# Side-chain substitutions in a nanobody against the ATP synthase epsilon chain

Target, the ATP synthase epsilon chain: MATMQCDVVSVKESIYSGQVTMLIAKGAGGELGILPGHAPLVTLLQPGPIRVQLENGTEEIVYVSGGVLEVQPHVVTVLADTAIRADNLDEAAILEARKNAEQLLANQKSDLDSAAALASLSEISGQLETIRKIKNRAL

Starting nanobody, numbered sequentially along its chain: QVQLVESGGGLVQPGGRLRLSCAASGFTSPILVAQWYRQSPGTERELVAAINIGDGRTDYGDSVKGRFTISRDNAKTTVYLEMNSLKPEDTATYYCSAWTFRSRYWGRGTQVTVSS

Modelled complex:
């Protein structure tokens, strides 16, 4: 099986770097699967997991809050706004953040405040989805 | 409910040919990547082929490259594995796997036996 270099970097640090056989992500134009040799592509990322498969068949998951995915035939790069390895996410803290964002939405009547609260809930939903994929990971 | 169902396995002589099918049903999200794995008793599962469902790009394990071909139908609901020049070493249970954005799914497998 061919591999491609996968780099997930945030503003100040590398979060993941390694050889992968596949990458799954959600771009602005929809959900994407990437195999080595994929045509060049640049897309904005929606909040959620970046899923990769290593040569040994295991899966690694990195949550991103957004950013840019750049694809070349032998390199994929994620330039993330924020990024964290999925096994470092704290579900209890994320559920509390969801509860707080929901209370803010219930207490705010303006379109601007509602839009901000909805954006926060979208990010939180992506984080929870990432945690649940780790807990339910199948090989 | 989500299902992957393999078919087309059987007994074949060395040098023979088989075509496996993996029919997908019940999916609410697009399948992005499909794969064929195989496993013989007492061994780990081996990834033998992969396809990007969207653009049709493929990849193969070294032990099958040039002999096996992965493909999909136009509706993107069935994935195939065309197996040529079969060897006794290809004897295994063959599983299909599908990746969506949300999850990974497995079929129950189909047996391929290559012997004289």
């Amino acid at each position: 099986m061919a591999t491609m270099q996968c780099d997930v970097v945030s503003v100040k640090e590398s979060i993941y770097s390694g050889q992968v056989t596949m990458l799954i992500a959600k771009g602005a134009g929809g959900e994407l699967g990437i195999l080595p040799g994929h045509a060049p592509l640049v897309t904005l990322l929606q909040p959620g997991p970046i899923r990769v498969q290593l040569e040994n068949g295991t899966e690694e998951i990195v949550y991103v809050s957004g950013g840019v995915l750049e694809v070349q035939p032998h390199v994929v790069t994620v330039l993330a706004d924020t990024a964290i390895r999925a096994d470092n996410l704290d579900e209890a803290a994320i559920l509390e953040a969801r509860k707080n964002a929901e209370q803010l939405l219930a207490n705010q009547k303006s379109d601007l405040d509602s839009a901000a609260a909805l954006a926060s809930l979208s990010e939180i939903s992506g984080q929870l989805e990432t945690i649940r994929k780790i807990k339910n990971r199948a090989l | 409910q989500v299902q992957l169902v393999e078919s087309g396995g059987g007994l074949v002589q060395p040098g023979g040919r088989l075509r496996l099918s993996c029919a997908a049903s019940g999916f609410t999200s697009p399948i992005l990547v499909a794969q064929w794995y195989r496993q013989s008793p007492g061994t780990e599962r081996e990834l033998v082929a992969a396809i990007n469902i969207g653009d049709g790009r493929t990849d193969y394990g070294d032990s099958v490259k040039g002999r096996f071909t992965i493909s999909r139908d136009n509706a993107k609901t069935t994935v195939y594995l065309e197996m040529n020049s079969l060897k006794p070493e290809d004897t295994a249970t063959y599983y299909c796997s599908a990746w969506t954005f949300r999850s990974r799914y497995w079929g129950r497998g189909t047996q391929v036996t290559v012997s004289s």

Every structure and every effect on binding described here was computed, not measured.

## CDR1 and CDR3 against the target's strands

The first variant carried L32F in CDR1, where the binder's leucine rested against I24, E31 and L32 of the target. Predicted binding was greatly reduced, and the starting design was kept. The variant could not be placed on the target with confidence, so its contacts were uncertain. A rigid aromatic ring may have been too large for the space that leucine filled.

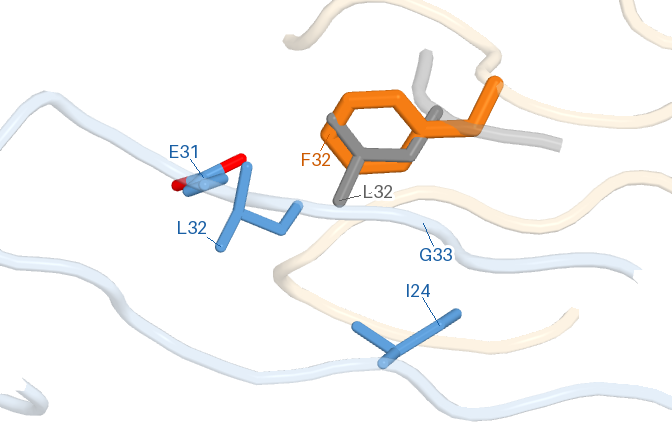
The L32F substitution, with the old side chain in gray, the new one in orange, and target residues I24, E31, L32 and G33 in blue. Only one of the repeated predictions is pictured each time, with dashes for its possible hydrogen bonds; only those that persist from model to model count as bonds in the text.

In CDR3, R104Y replaced an arginine that only grazed the target's R51, Q53 and G57. This variant came out far behind the starting design in the prediction and had no reliable binding geometry. Such light contacts did not explain so large a loss, although the arginine might have helped to maintain the shape of the loop.

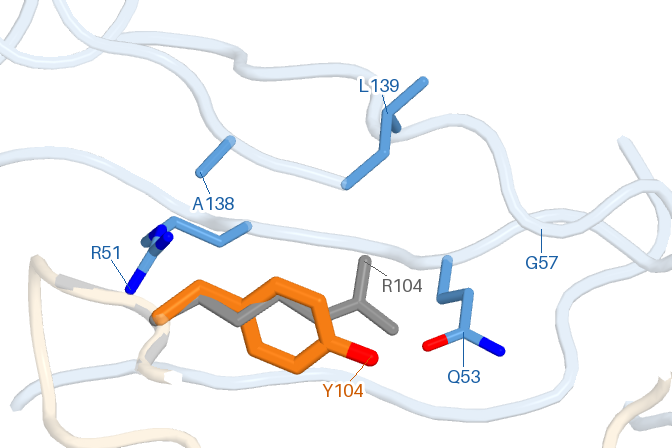
R104Y laid onto the earlier design's pose, with target residues R51, Q53, G57, A138 and L139.

The substitution T100K altered a CDR3 threonine whose backbone formed a hydrogen bond with target R51. The result was a large predicted loss. The lysine made only marginal contact with R51, and the binder's neighboring W99 no longer lay against target Q53. A positive charge near R51 may have been unfavorable, or removal of the compact, branched threonine may have shifted the backbone. A bond made through the main chain can still depend on the side chain attached to it.

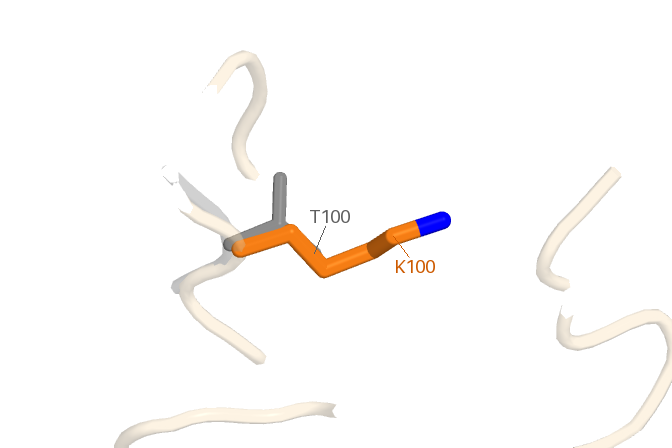
The T100K substitution, with no target residue close enough to be drawn.

## CDR2 and the neighboring binder loops

The CDR2 substitution D55Q changed an aspartate at the very edge of contact with H38, in a loop of the target. Predicted binding was essentially unchanged, and the substitution was not retained. The longer glutamine reached H38, lay against it and formed a hydrogen bond. An added polar contact can yield little, however, and here its benefit may have been offset by the cost of displacing water and ordering a flexible side chain.

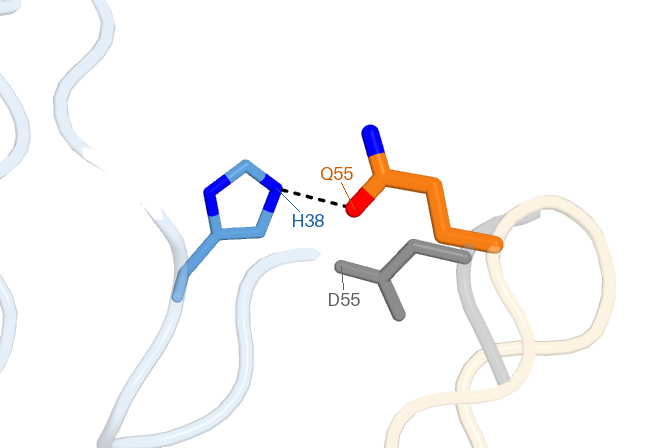
D55Q beside target residue H38.

The next variant combined N52V with R104A. The binder's N52 had hydrogen-bonded to the backbone of target G33 and leaned on L35, while R104 had brushed the target's R51, Q53 and G57. The pair was far inferior to the starting design by the score, and no dependable pose emerged. Valine cannot make a side-chain hydrogen bond, which offered one explanation, but the effect could not be separated from that of removing R104.

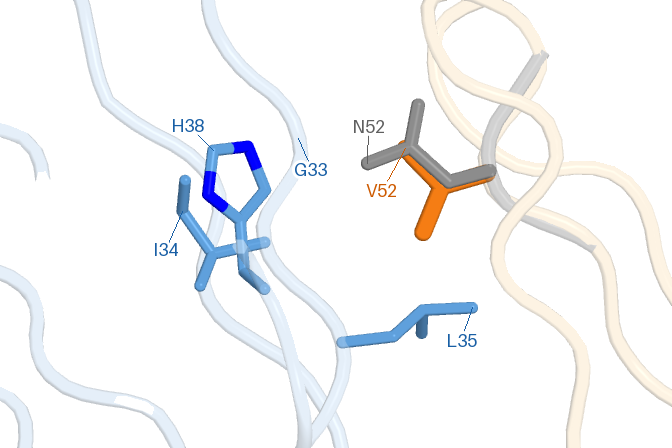
N52V superimposed on the earlier design's pose, near target residues G33, I34, L35 and H38.

L32R and N52I were then made together. The binder's leucine had contacted target I24, E31 and L32, and its asparagine had engaged target L35 and the backbone of G33. Together the substitutions were predicted to weaken binding severely, and the position of the nanobody became uncertain. Either could have been responsible, since one put a charge at a largely nonpolar contact and the other removed a hydrogen-bonding group.

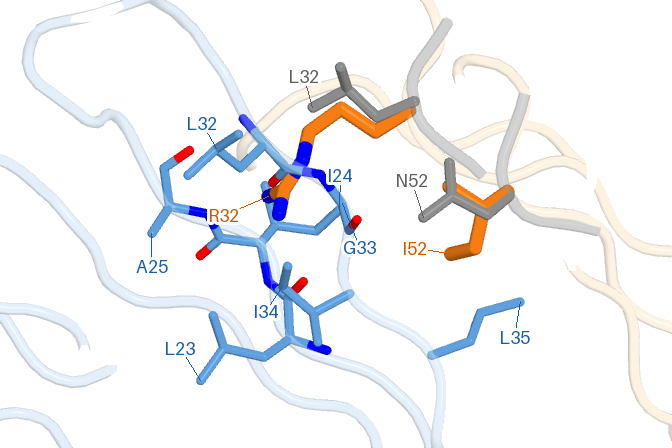
N52I and L32R on the earlier design's pose, with target residues including I24, L32, G33 and L35.

Another variant paired G54A in CDR2 with R102S in CDR3. The glycine had no persistent contact with the target, whereas the arginine used its backbone to hydrogen-bond to K133 in a target helix. Predicted binding improved, and this became the best design so far, with both substitutions carried forward. A54 still made no lasting contact and S102 kept the same backbone bond, so the contacts did not account for the gain. Alanine might have stiffened CDR2, or serine might have relieved repulsion between the arginine and target K133; neither substitution was tested alone.

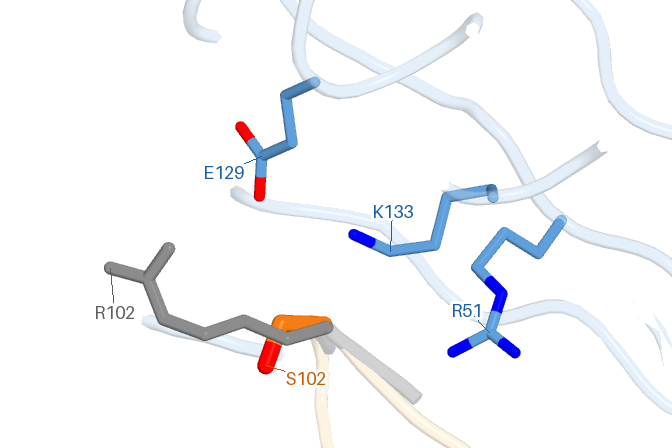
R102S with target residues R51, E129 and K133.

On this new background, D55F replaced the aspartate that skimmed target H38. The variant fell far behind the best design so far in the prediction, with no trustworthy placement on the target. Because glutamine had been tolerated here, loss of the negative charge was unlikely to be the whole cause. The bulk or hydrophobicity of phenylalanine was a more plausible one.

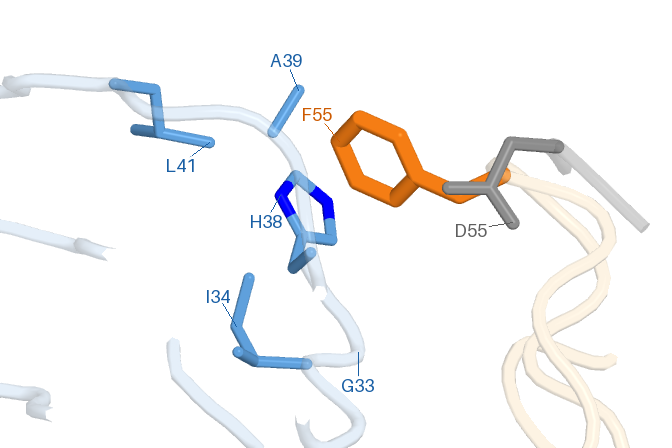
D55F overlaid on the earlier design's pose, with target residues G33, I34, H38, A39 and L41.

## Contacts around target R51, G37 and K133

With T100Y, a tyrosine took the place of the CDR3 threonine whose backbone bonded to target R51. Predicted binding dropped sharply, and the complex could not be modelled with confidence. Both lysine and tyrosine had now been costly at this position despite their different chemistry. This suggested that the loop needed the small size or branched shape of threonine, and that charge alone did not explain the earlier result.

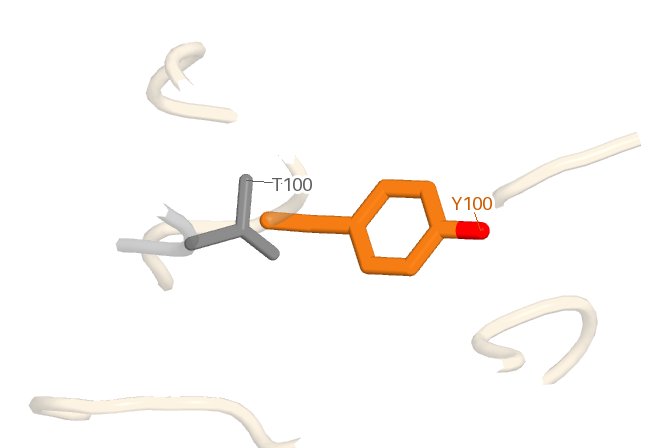
T100Y laid onto the earlier design's pose, with no target residue near enough to be drawn.

The substitutions R57K and S103I were introduced as a pair. In CDR2, R57 had formed a hydrogen bond to the backbone of target G37, and in CDR3, S103 had lightly touched target R51. There was a predicted loss relative to the best design so far. K57 lay against G37 without the hydrogen bond, while I103 remained at the fringe of R51. Lysine preserves the charge of arginine but not its reach or bonding geometry, so the missing bond was a reasonable suspect, though isoleucine could also have contributed.

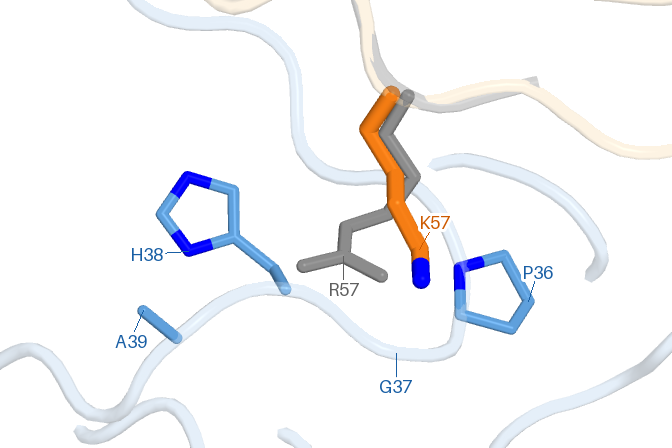
R57K with target residues P36, G37, H38 and A39.

S102E changed the CDR3 serine that bonded through its backbone to target K133. This variant came out ahead in the prediction and became the best design so far, now carrying A54 and E102. The glutamate formed a salt bridge with K133, and the binder's F101 regained a backbone hydrogen bond to that lysine, as seen in the starting design. E102 also lay near the target's negatively charged E31 and E129, but the attraction to K133 apparently outweighed any repulsion.

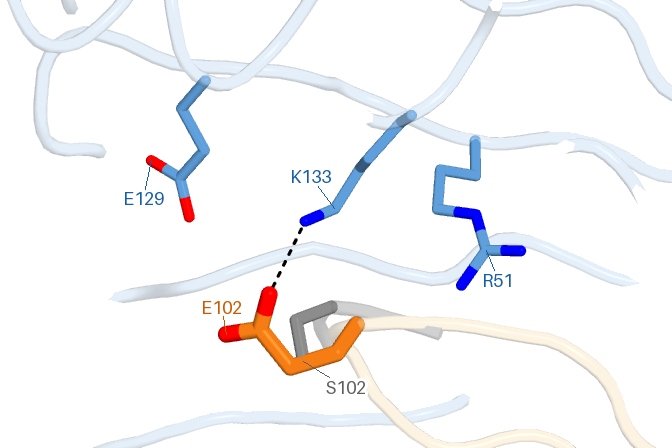
S102E among target residues R51, E129 and K133.

The R57P variant replaced an arginine that, in the best design so far, bonded to the backbone of target G37 and rested on G37 and H38. Predicted binding was reduced. Proline made only glancing contact with target L35, and although the binder's A50 now met L35, its Y60 lost a main-chain hydrogen bond with target M1. Proline has no hydrogen-bond donor and restricts the backbone, so it probably both removed the link to G37 and disturbed the adjoining segment.

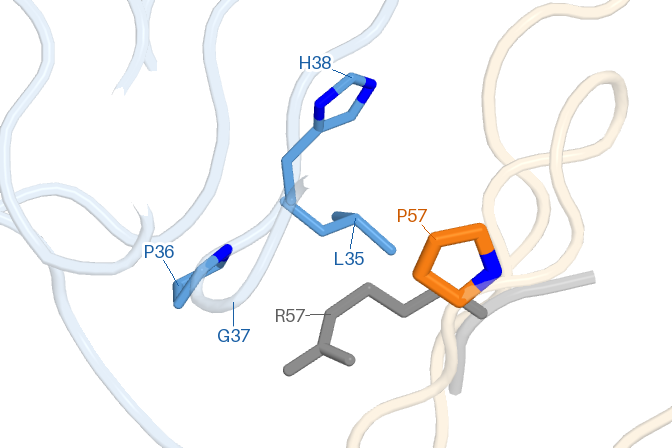
R57P with target residues L35, P36, G37 and H38.

## The target's N terminus and the surfaces facing the CDRs

Two conservative substitutions, L32I and D59E, were tested together. The binder's L32 had sat against target I24, E31 and L32, while D59 had contacted target M1 and A2 and hydrogen-bonded to the A2 backbone. The variant was inferior to the best design so far by the score. I32 touched its neighbors only loosely, E59 shifted to target P36, and the main-chain bond between binder Y60 and target M1 disappeared. Moving a branch point and adding a methylene group each seemed to spoil a close fit, although their shares of the loss were unknown.

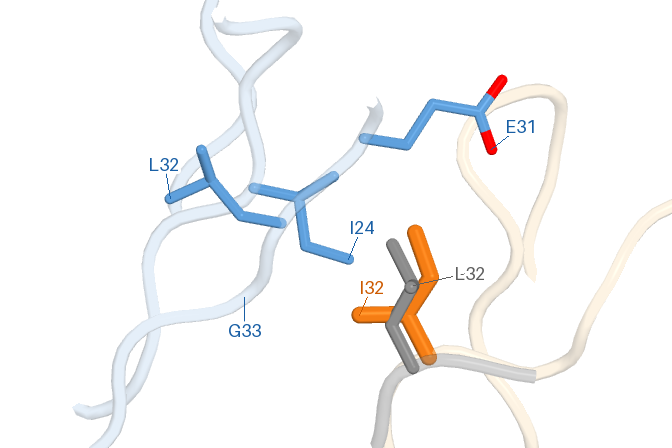
L32I with target residues I24, E31, L32 and G33.

E102G removed the side chain that formed a salt bridge with target K133 and lay near target E31 and E129. A large predicted loss followed. Glycine scarcely reached the target's R51 and K133, and the binder's F101 lost its backbone bond to K133. The result supported a role for the salt bridge, and the added flexibility of glycine may also have loosened this part of CDR3.

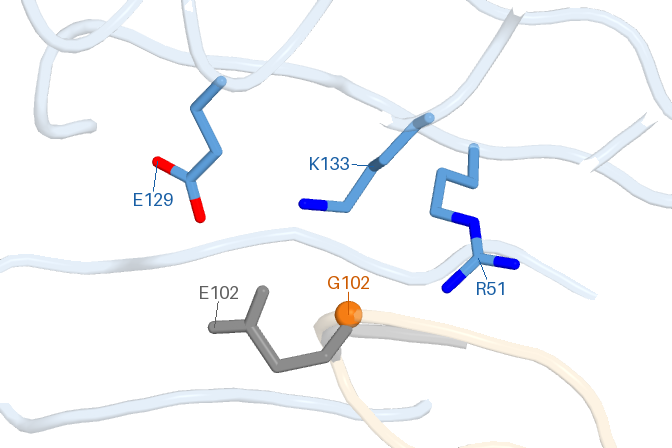
E102G with target residues R51, E129 and K133.

In R57H, histidine replaced the arginine that bonded to the target's G37 backbone and lay along G37 and H38. The variant was about level with the best design so far in the prediction, and arginine was kept. H57 contacted target L35 and G37 and hydrogen-bonded to the backbone of P36, while target L35 gained contact with binder A50 and lost it with N52. Unlike lysine and proline, histidine preserved a bond to the backbone of this target loop, which may be why it was tolerated.

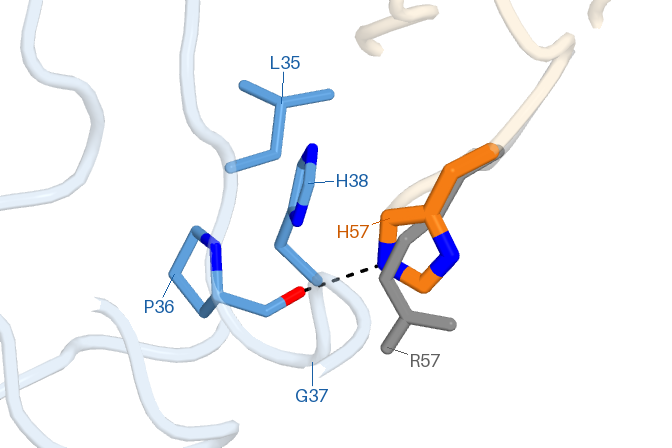
R57H beside target residues L35, P36, G37 and H38.

The CDR2 pair I51V and D55N altered residues that made only faint contact with target L35 and H38, respectively. The combination was predicted to weaken binding. The new residues made the same faint contacts, leaving no evident cause at the interface. A smaller side chain at position 51 might have changed the nanobody's internal packing, but an effect of N55 could not be excluded.

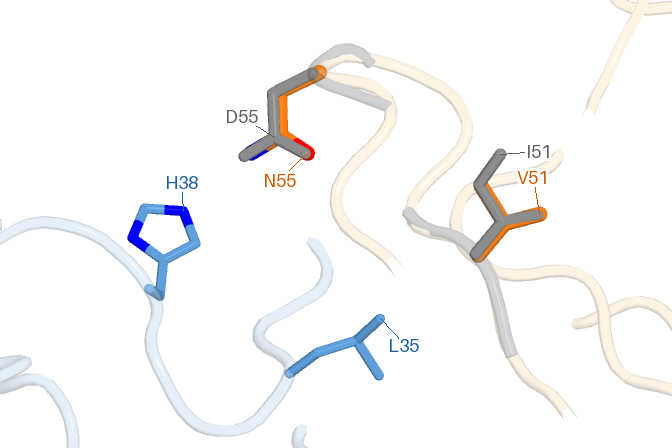
I51V and D55N with target residues L35 and H38.

L32D put an aspartate in place of the CDR1 leucine that nestled against target I24, E31 and L32. Predicted binding was greatly reduced, and no convincing pose was found. Aspartate offered less nonpolar surface and would have brought a negative charge near target E31. Taken with the variants containing phenylalanine, arginine and isoleucine, this suggested that the site selected for both the hydrophobicity and the shape of leucine.

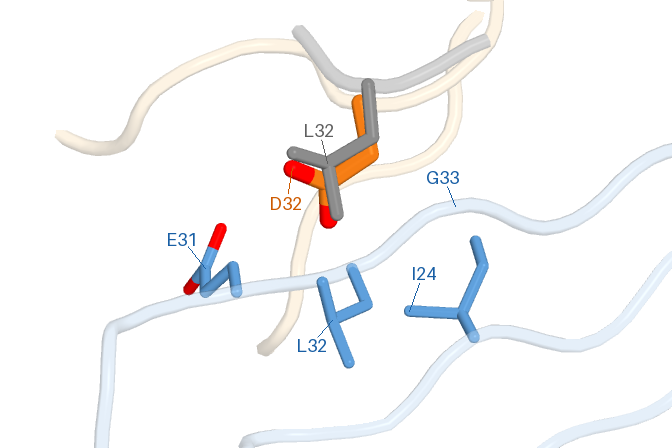
L32D with target residues I24, E31, L32 and G33.

## The interface as a whole

The best design overall differed from the start by G54A and R102E, the latter reached by way of serine. Its predicted binding was improved over that of the starting nanobody, and its interface was modelled with moderate confidence.

Final design: QVQLVESGGGLVQPGGRLRLSCAASGFTSPILVAQWYRQSPGTERELVAAINIADGRTDYGDSVKGRFTISRDNAKTTVYLEMNSLKPEDTATYYCSAWTFESRYWGRGTQVTVSS

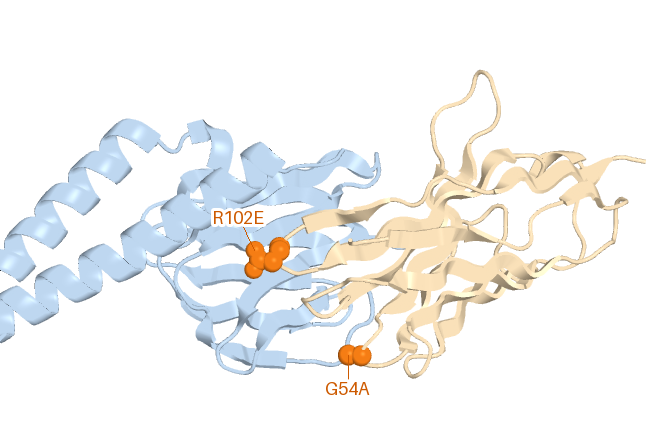
The whole final complex, with the target in pale blue, the binder in pale orange and the side chains that differ from the start as orange spheres.

In the final model, CDR3 carried much of the interface. The binder's W99 lay across target M22, I24, R51, Q53 and E59, while F101 reached from the strand residues A25, K26, E31 and P49 to the helix residues E129 and K133. Elsewhere, binder V33 contacted target M22 and L35, binder Q35 and Y37 hydrogen-bonded to target Q53, and binder L47 and Y60 engaged target M1. None of these binder positions was varied, so their importance was inferred from the structure alone.

Among the binder positions tested, the predictions favored leucine at 32 for the largely nonpolar patch around target I24, a compact threonine at 100 beside target R51, and glutamate at 102 to pair with target K133. At 57 they favored a side chain able to hydrogen-bond to the target's loop backbone, either arginine or histidine, and at 55 they accepted aspartate or glutamine. They also favored keeping R104 despite its sparse contacts. The support for N52, A54 and D59 was less direct, because it came only from paired substitutions.

The predictions disfavored aromatic or charged residues at 32, long or bulky residues at 100, phenylalanine at 55, proline at 57 and glycine at 102. Overall, they favored a binder that preserved its close packing and its hydrogen bonds to the target's backbone while offering an opposite charge to K133.